# Shaping a minibinder for a PAS domain-containing protein

The target is a PAS domain-containing protein from Marinobacter.

Target sequence: MQLLQQKDFKALVDNHPRAIMLSTTEPRIAYVNRMFRAVTGYQADEVLGEAPSLLSSGMHSSEFYQAMWDSIDHQGRWEGLIWNRRKNGETYPQWLTIYPVEHDDRRFYAGVFMDVGDITAGDERLASLAYYDPLTELPNRSLF

Starting binder sequence: MIDDEDYDDDAIDVLQELFERLLEEYMEENGLTPAEAYERLRTRPARPVRDLLADVAILYGRLQ

Predicted starting complex, target first:
Amino acid sequence: MQLLQQKDFKALVDNHPRAIMLSTTEPRIAYVNRMFRAVTGYQADEVLGEAPSLLSSGMHSSEFYQAMWDSIDHQGRWEGLIWNRRKNGETYPQWLTIYPVEHDDRRFYAGVFMDVGDITAGDERLASLAYYDPLTELPNRSLF
Amino acid sequence: MIDDEDYDDDAIDVLQELFERLLEEYMEENGLTPAEAYERLRTRPARPVRDLLADVAILYGRLQ
């Protein structure tokens, strides 16, 4: 497989229809794309170097986050629904996937997410499918 | 201290390494060539929330 040139890949990430964030292990936000800015309402200079917890709604327990990080460490990713908060103060649900990445002997975490607050407003049937895996009673969650 | 432009350049390399690793792992797990992996990912059933690998595979297929 031929690698994309970095300028082509940068355009793919910058214009990707999902919000993308990269964090260091401190944690500090190291990168955000255009969709991240549209969904959250933050500009890059407002979040770079800050902890990702600035996006927190305050609605999740420390146990929730510990289970998230345990899944990343043991299963190599976490995927699930999380409630976060935009710059304007509105809480909203997002579907978030977190990947650990090793680069130059440093560890990073990539967060990829979609705002799912409007799914129920647009189509009730589609919203039902978003919360169900028709093959099992359990949601299709790698974290369970 | 790393400024925004230094991190931005490094960050794209990190993300590219992630995308390529995820695609490579998918190929290895399924015994696929790159062409077979792109085809399978492009045609797999729609999900309400797509993962990053599917989006990358679709974009790579469009660059052909």

All structures and effects on binding described here are computed predictions, unconfirmed by experiment.

## Helices 1 and 3

The first variant makes the binder changes L18Y and R21A in helix 1. L18 rests on target Y99 and V101, while R21 hydrogen-bonds to the backbone of target P100. The predicted effect is neutral, so the starting design stays. In a shifted pose, tyrosine keeps leucine's partners and alanine loses the hydrogen bond, which appears dispensable in this pairing.

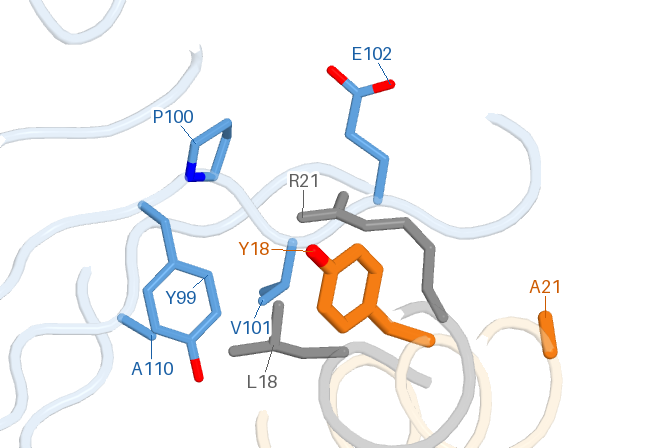
L18Y and R21A near target Y99, P100 and V101, with old side chains gray, new ones orange and target residues blue. These views use one predicted model apiece and draw its polar contacts as dashes; some don't hold up in repeat predictions, and the text doesn't count them.

L52V shortens a helix 3 side chain that lies against target H16. The variant is level with the start by the score and is set aside. The binder shifts and valine only grazes target I119; new contacts elsewhere may make up for leaving the histidine.

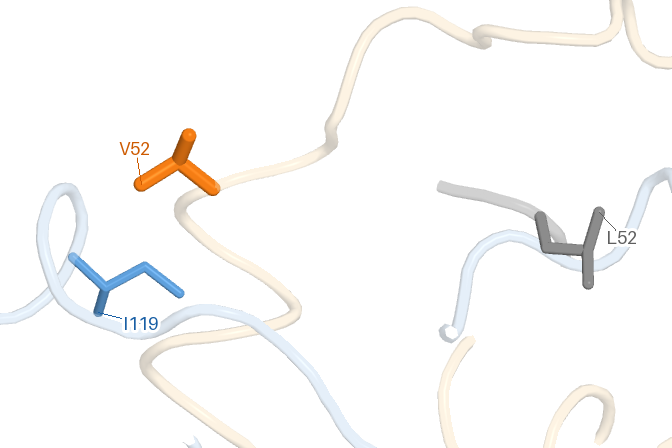
L52V beside target I119, with the old binder overlaid on the new pose.

I12L and Q16N come together in helix 1. I12 touches target Q6, F9, K10 and Y31; Q16 touches target F9 and hydrogen-bonds to the backbone of target L4. The pair is expected to reduce affinity and is dropped. The pose moves, leaving leucine with only target K10 and asparagine without the hydrogen bond. Either loss could be responsible.

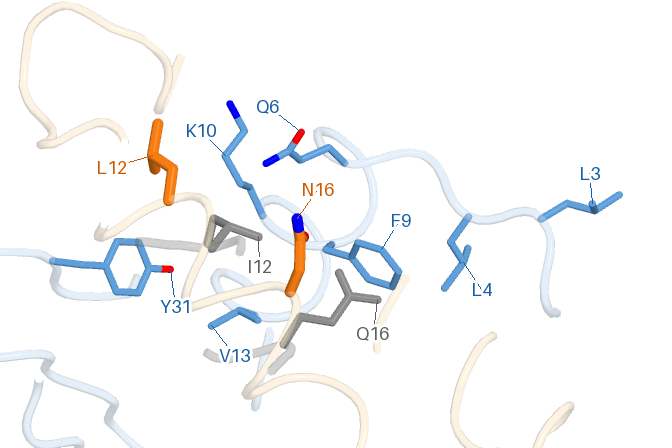
I12L and Q16N among target L4, Q6, F9, K10 and Y31.

L15R replaces a helix 1 leucine seated against target F9, I20 and Y31. The predicted effect is strongly negative, and leucine stays. No reliable bound arrangement emerges, probably because this hydrophobic patch cannot repay the cost of stripping water from a charged side chain.

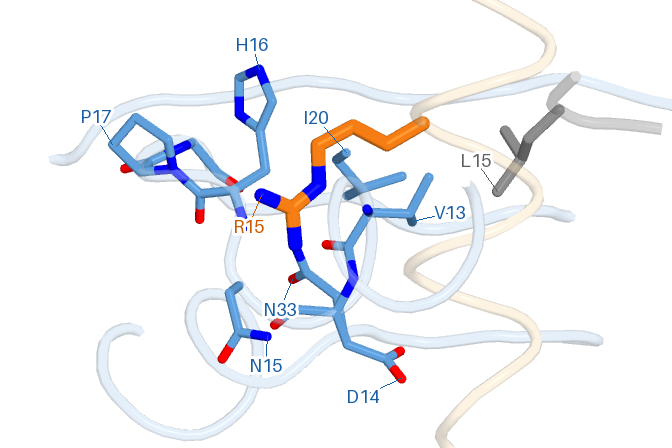
L15R overlaid on the earlier pose, near target V13, H16, R18 and I20.

Y7F removes a hydroxyl from a helix 1 ring that just brushes target A30. This variant is superior by the score and becomes the best design so far. The pose adjusts and phenylalanine settles against target A30, whose methyl group plausibly suits a less polar ring.

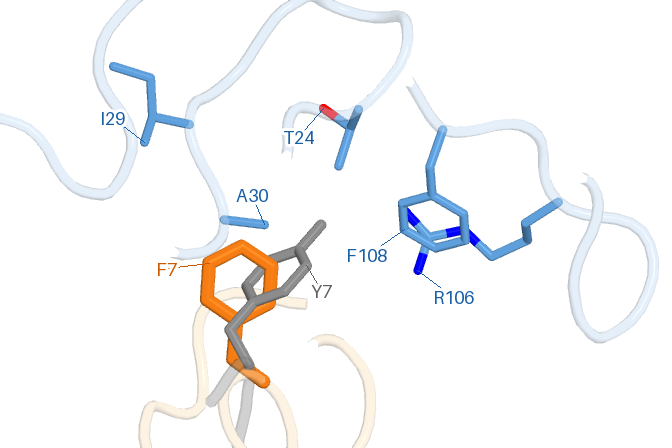
Y7F near target T24, A30 and F108.

I12W and V14L enlarge two helix 1 residues. I12 meets target Q6, F9, K10 and Y31, and V14 meets target L22, V101, H103 and F108. The predicted effect is negative, and neither is kept. Tryptophan adds target V13, while leucine trades target L22 and V101 for R106. In the shifted pose, binder L15 loses target I20 and Y31, suggesting that extra bulk displaces the helix from its hydrophobic seat.

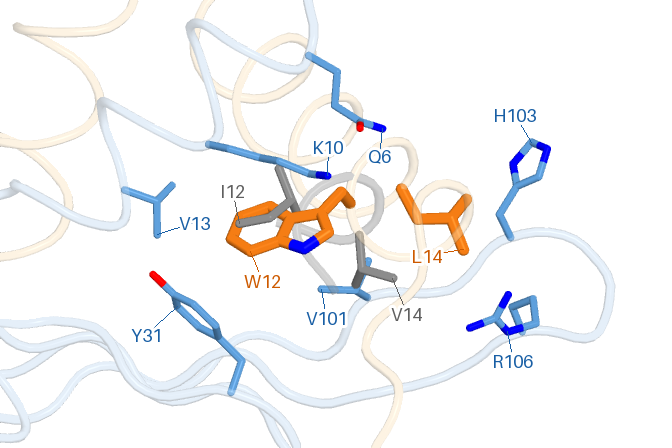
I12W and V14L with target K10, V13, Y31, H103 and R106.

## The loop before helix 3

A46I and R47N alter neighbors in the binder's loop. A46 lightly touches target R18 and M114; R47 forms a salt bridge with target E79 and a hydrogen bond to the backbone of target Y131. Together the changes are expected to enhance affinity, and both are carried forward. Isoleucine lies against target M114, R125 and L129, whereas asparagine makes only glancing contacts. Added nonpolar surface may outweigh the lost salt bridge, though neither change is tested alone.

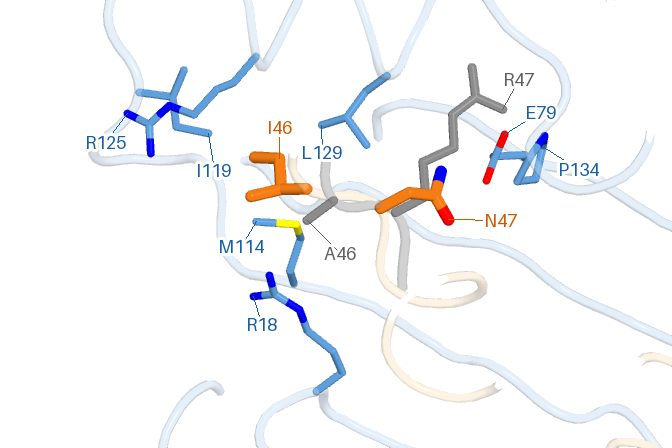
A46I and R47N near target E79, M114, R125 and L129.

## Around the target's N-terminal segment

V14A and E20V both fall in helix 1. V14 sits against target L22, V101, H103 and F108, while E20 touches target L4 and hydrogen-bonds to its backbone. The predicted effect is positive, giving a new best design so far. Alanine retains target H103 and F108, and valine meets target M1 and L4. Those nonpolar partners may prefer valine to glutamate, or the smaller alanine may let the helix settle.

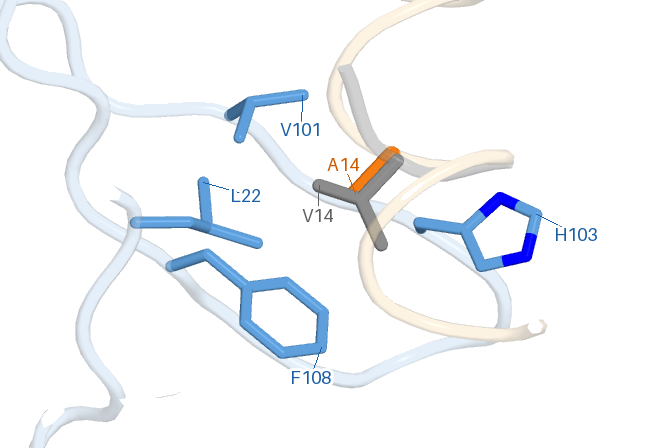
V14A facing target L22, V101, H103 and F108.

Another variant combines Q16N, L52V and L63Q. Q16 contacts target L4 and F9, L52 contacts target H16, I20 and V112, and L63, at the end of helix 3, rests on target L4. The combination is superior by the score, and all three are kept. Asparagine preserves the hydrogen bond to the target L4 backbone and adds target L3; valine gives up target V112. Glutamine still touches target L4 and gains hydrogen bonds to the backbone of target L3 and Q5, a plausible but unisolated source of the gain. Q16N also appeared in an inferior variant, so its effect cannot be read apart from its companions.

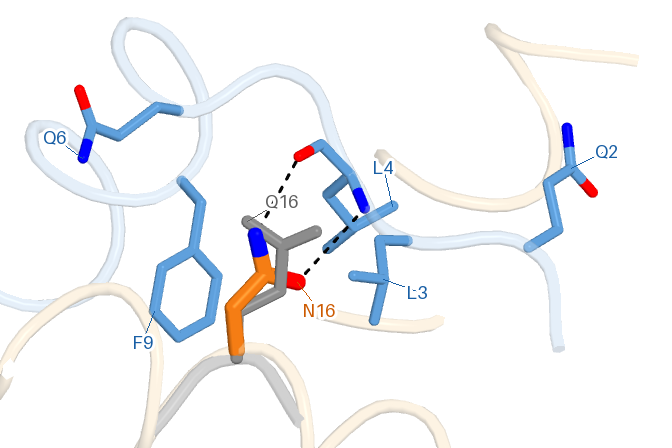
Q16N beside target L3, L4 and F9.

## Helix 3 and the ends of helix 1

Y26R, P48N and L59M span two helices. In helix 1, Y26 touches target L135 and hydrogen-bonds to target E137. In helix 3, P48 nestles among target R18, W95, F113 and M114, and L59 meets target L4, D8 and L12. The variant is expected to reduce affinity sharply and is discarded. The pose changes: arginine pairs with target D133, asparagine leaves proline's pocket, and methionine has no lasting contact. Losing the rigid, nonpolar proline or the tyrosine ring may unseat the binder.

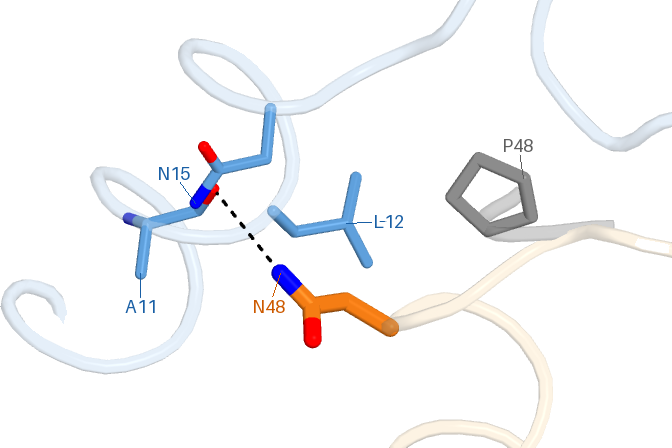
P48N near target A11, L12 and N15, with the old binder overlaid on the new pose.

L59M is then paired with D10W. L59 has the same three partners, while D10, in helix 1, touches target H103, forms a salt bridge with target R106 and lies near the like-charged target D104. Predicted affinity is about unchanged, and neither is adopted. Tryptophan leans on target R106, perhaps trading an attraction for relief from repulsion. Methionine keeps leucine's partners and adds target F9. Its tolerance here points toward Y26R or P48N as the cause of the preceding loss.

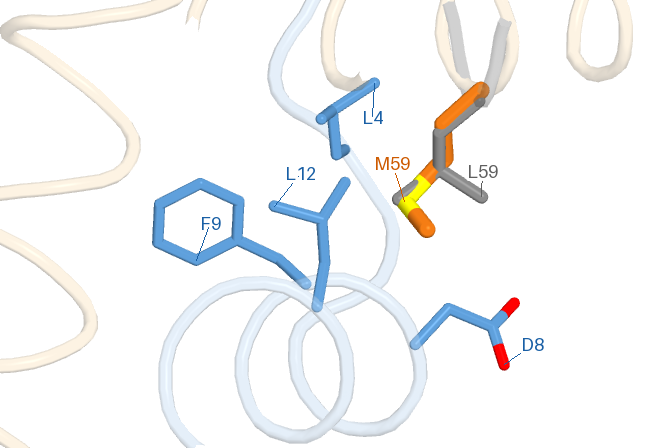
L59M among target L4, D8, F9 and L12.

L59F alone places a ring where leucine meets target L4, D8 and L12. It ties with the best design so far by the score, so leucine remains. Phenylalanine touches the same residues, suggesting a site that accepts several hydrophobic shapes without rewarding size.

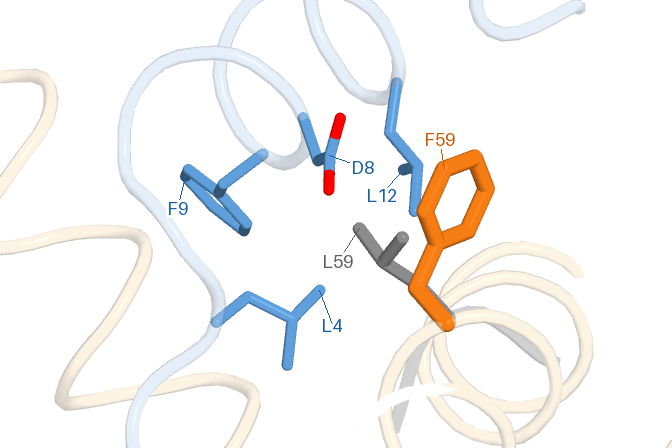
L59F among target L4, D8, F9 and L12.

## The rim and the helix 1 face

N30S changes a residue at the end of helix 1 that scarcely reaches target L135. No effect on affinity is expected, and the change is left out. Serine makes no persistent contact, consistent with a position that contributes little.

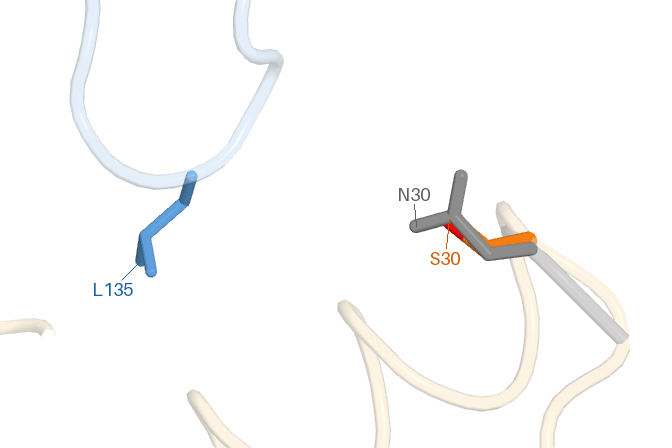
N30S near target L135.

F7I, N30D and L41K are tried together. F7 rests on target A30, while N30 and L41, the latter in helix 2, skim target L135. The variant is far inferior by the score and is dropped. Isoleucine still meets target A30, but neither new charge engages the target, and binder F19, L22 and E24 lose target I20, L135 and M1, respectively. The local contacts do not explain so large a loss or single out one change.

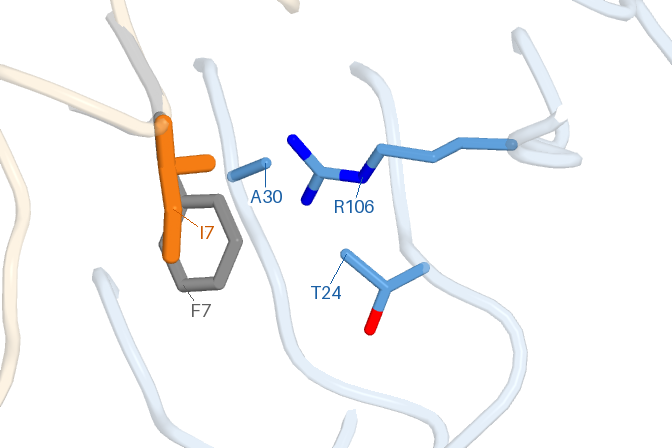
F7I with target T24, A30 and R106.

E17I accompanies L41H. In helix 1, E17 touches target L3 and hydrogen-bonds to target H103; L41 brushes target L135. The predicted effect is negative, so both original residues stay. Isoleucine adds target V101 but cannot form the hydrogen bond, and histidine finds no stable partner. Both variants that make position 41 more polar lose the contact between binder L22 and target L135, hinting that L41 supports the interface indirectly.

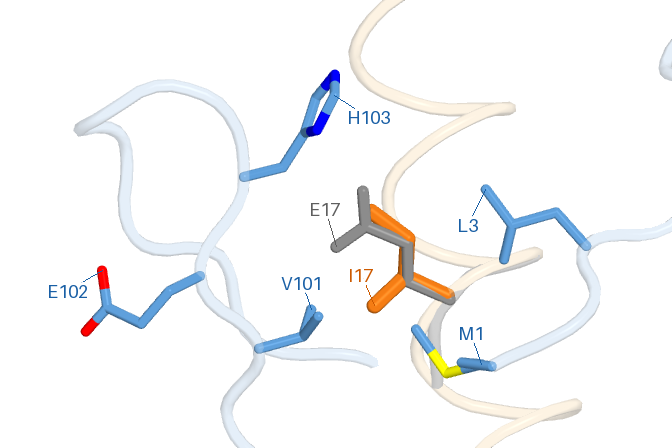
E17I near target L3, V101 and H103.

A14V and N16Q restore two starting residues. A14 touches target H103 and F108, and N16 touches target L3, L4 and F9. The predicted effect is neutral, and the best design so far stands. Valine regains target L22 and V101, and glutamine keeps the backbone hydrogen bond to target L4. Unless the reversions cancel each other, the earlier gains probably owe more to E20V and to L63Q or L52V.

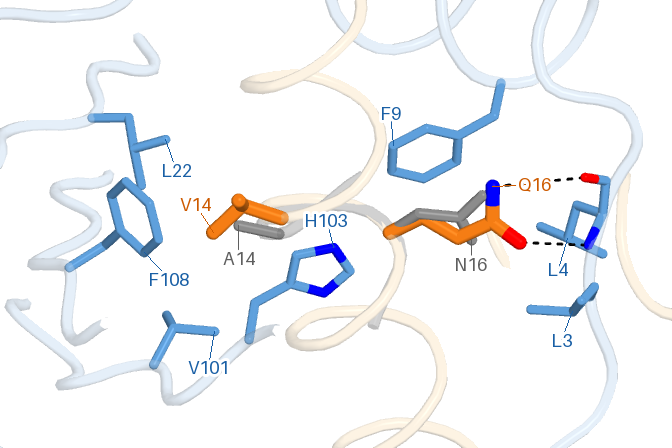
A14V and N16Q with target L4, F9, L22, V101 and H103.

## The whole interface

The overall best design carries Y7F, V14A, Q16N, E20V, A46I, R47N, L52V and L63Q. It is far superior to the start by the score, and its interface is predicted with confidence.

Final binder sequence: MIDDEDFDDDAIDALNELFVRLLEEYMEENGLTPAEAYERLRTRPINPVRDVLADVAILYGRQQ

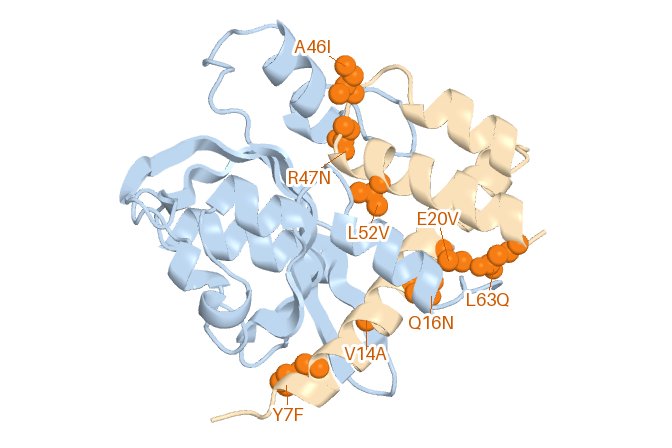
The final complex, with the target pale blue, the binder pale orange and side chains that differ from the start as orange spheres.

The predictions favor a hydrophobic helix 1 face, with binder I12, L15 and F19 covering the patch around target F9, I20 and Y31, and binder F7 on target A30. At the target's N-terminus they favor nonpolar V20 alongside amides at binder positions 16 and 63 that hydrogen-bond to the target backbone. Evidence from combined changes also supports the binder's I46 and N47 loop, P48 against target W95 and F113, a nonpolar residue at 41, and the hydrogen-bonding side chains E17 and Y26.

There appears to be latitude for alanine or valine at binder position 14, leucine or valine at 52, and leucine, methionine or phenylalanine at 59. The predictions argue against arginine at 15, enlarging 12 and 14 together, and replacing Y26 and P48 together with charged or polar residues.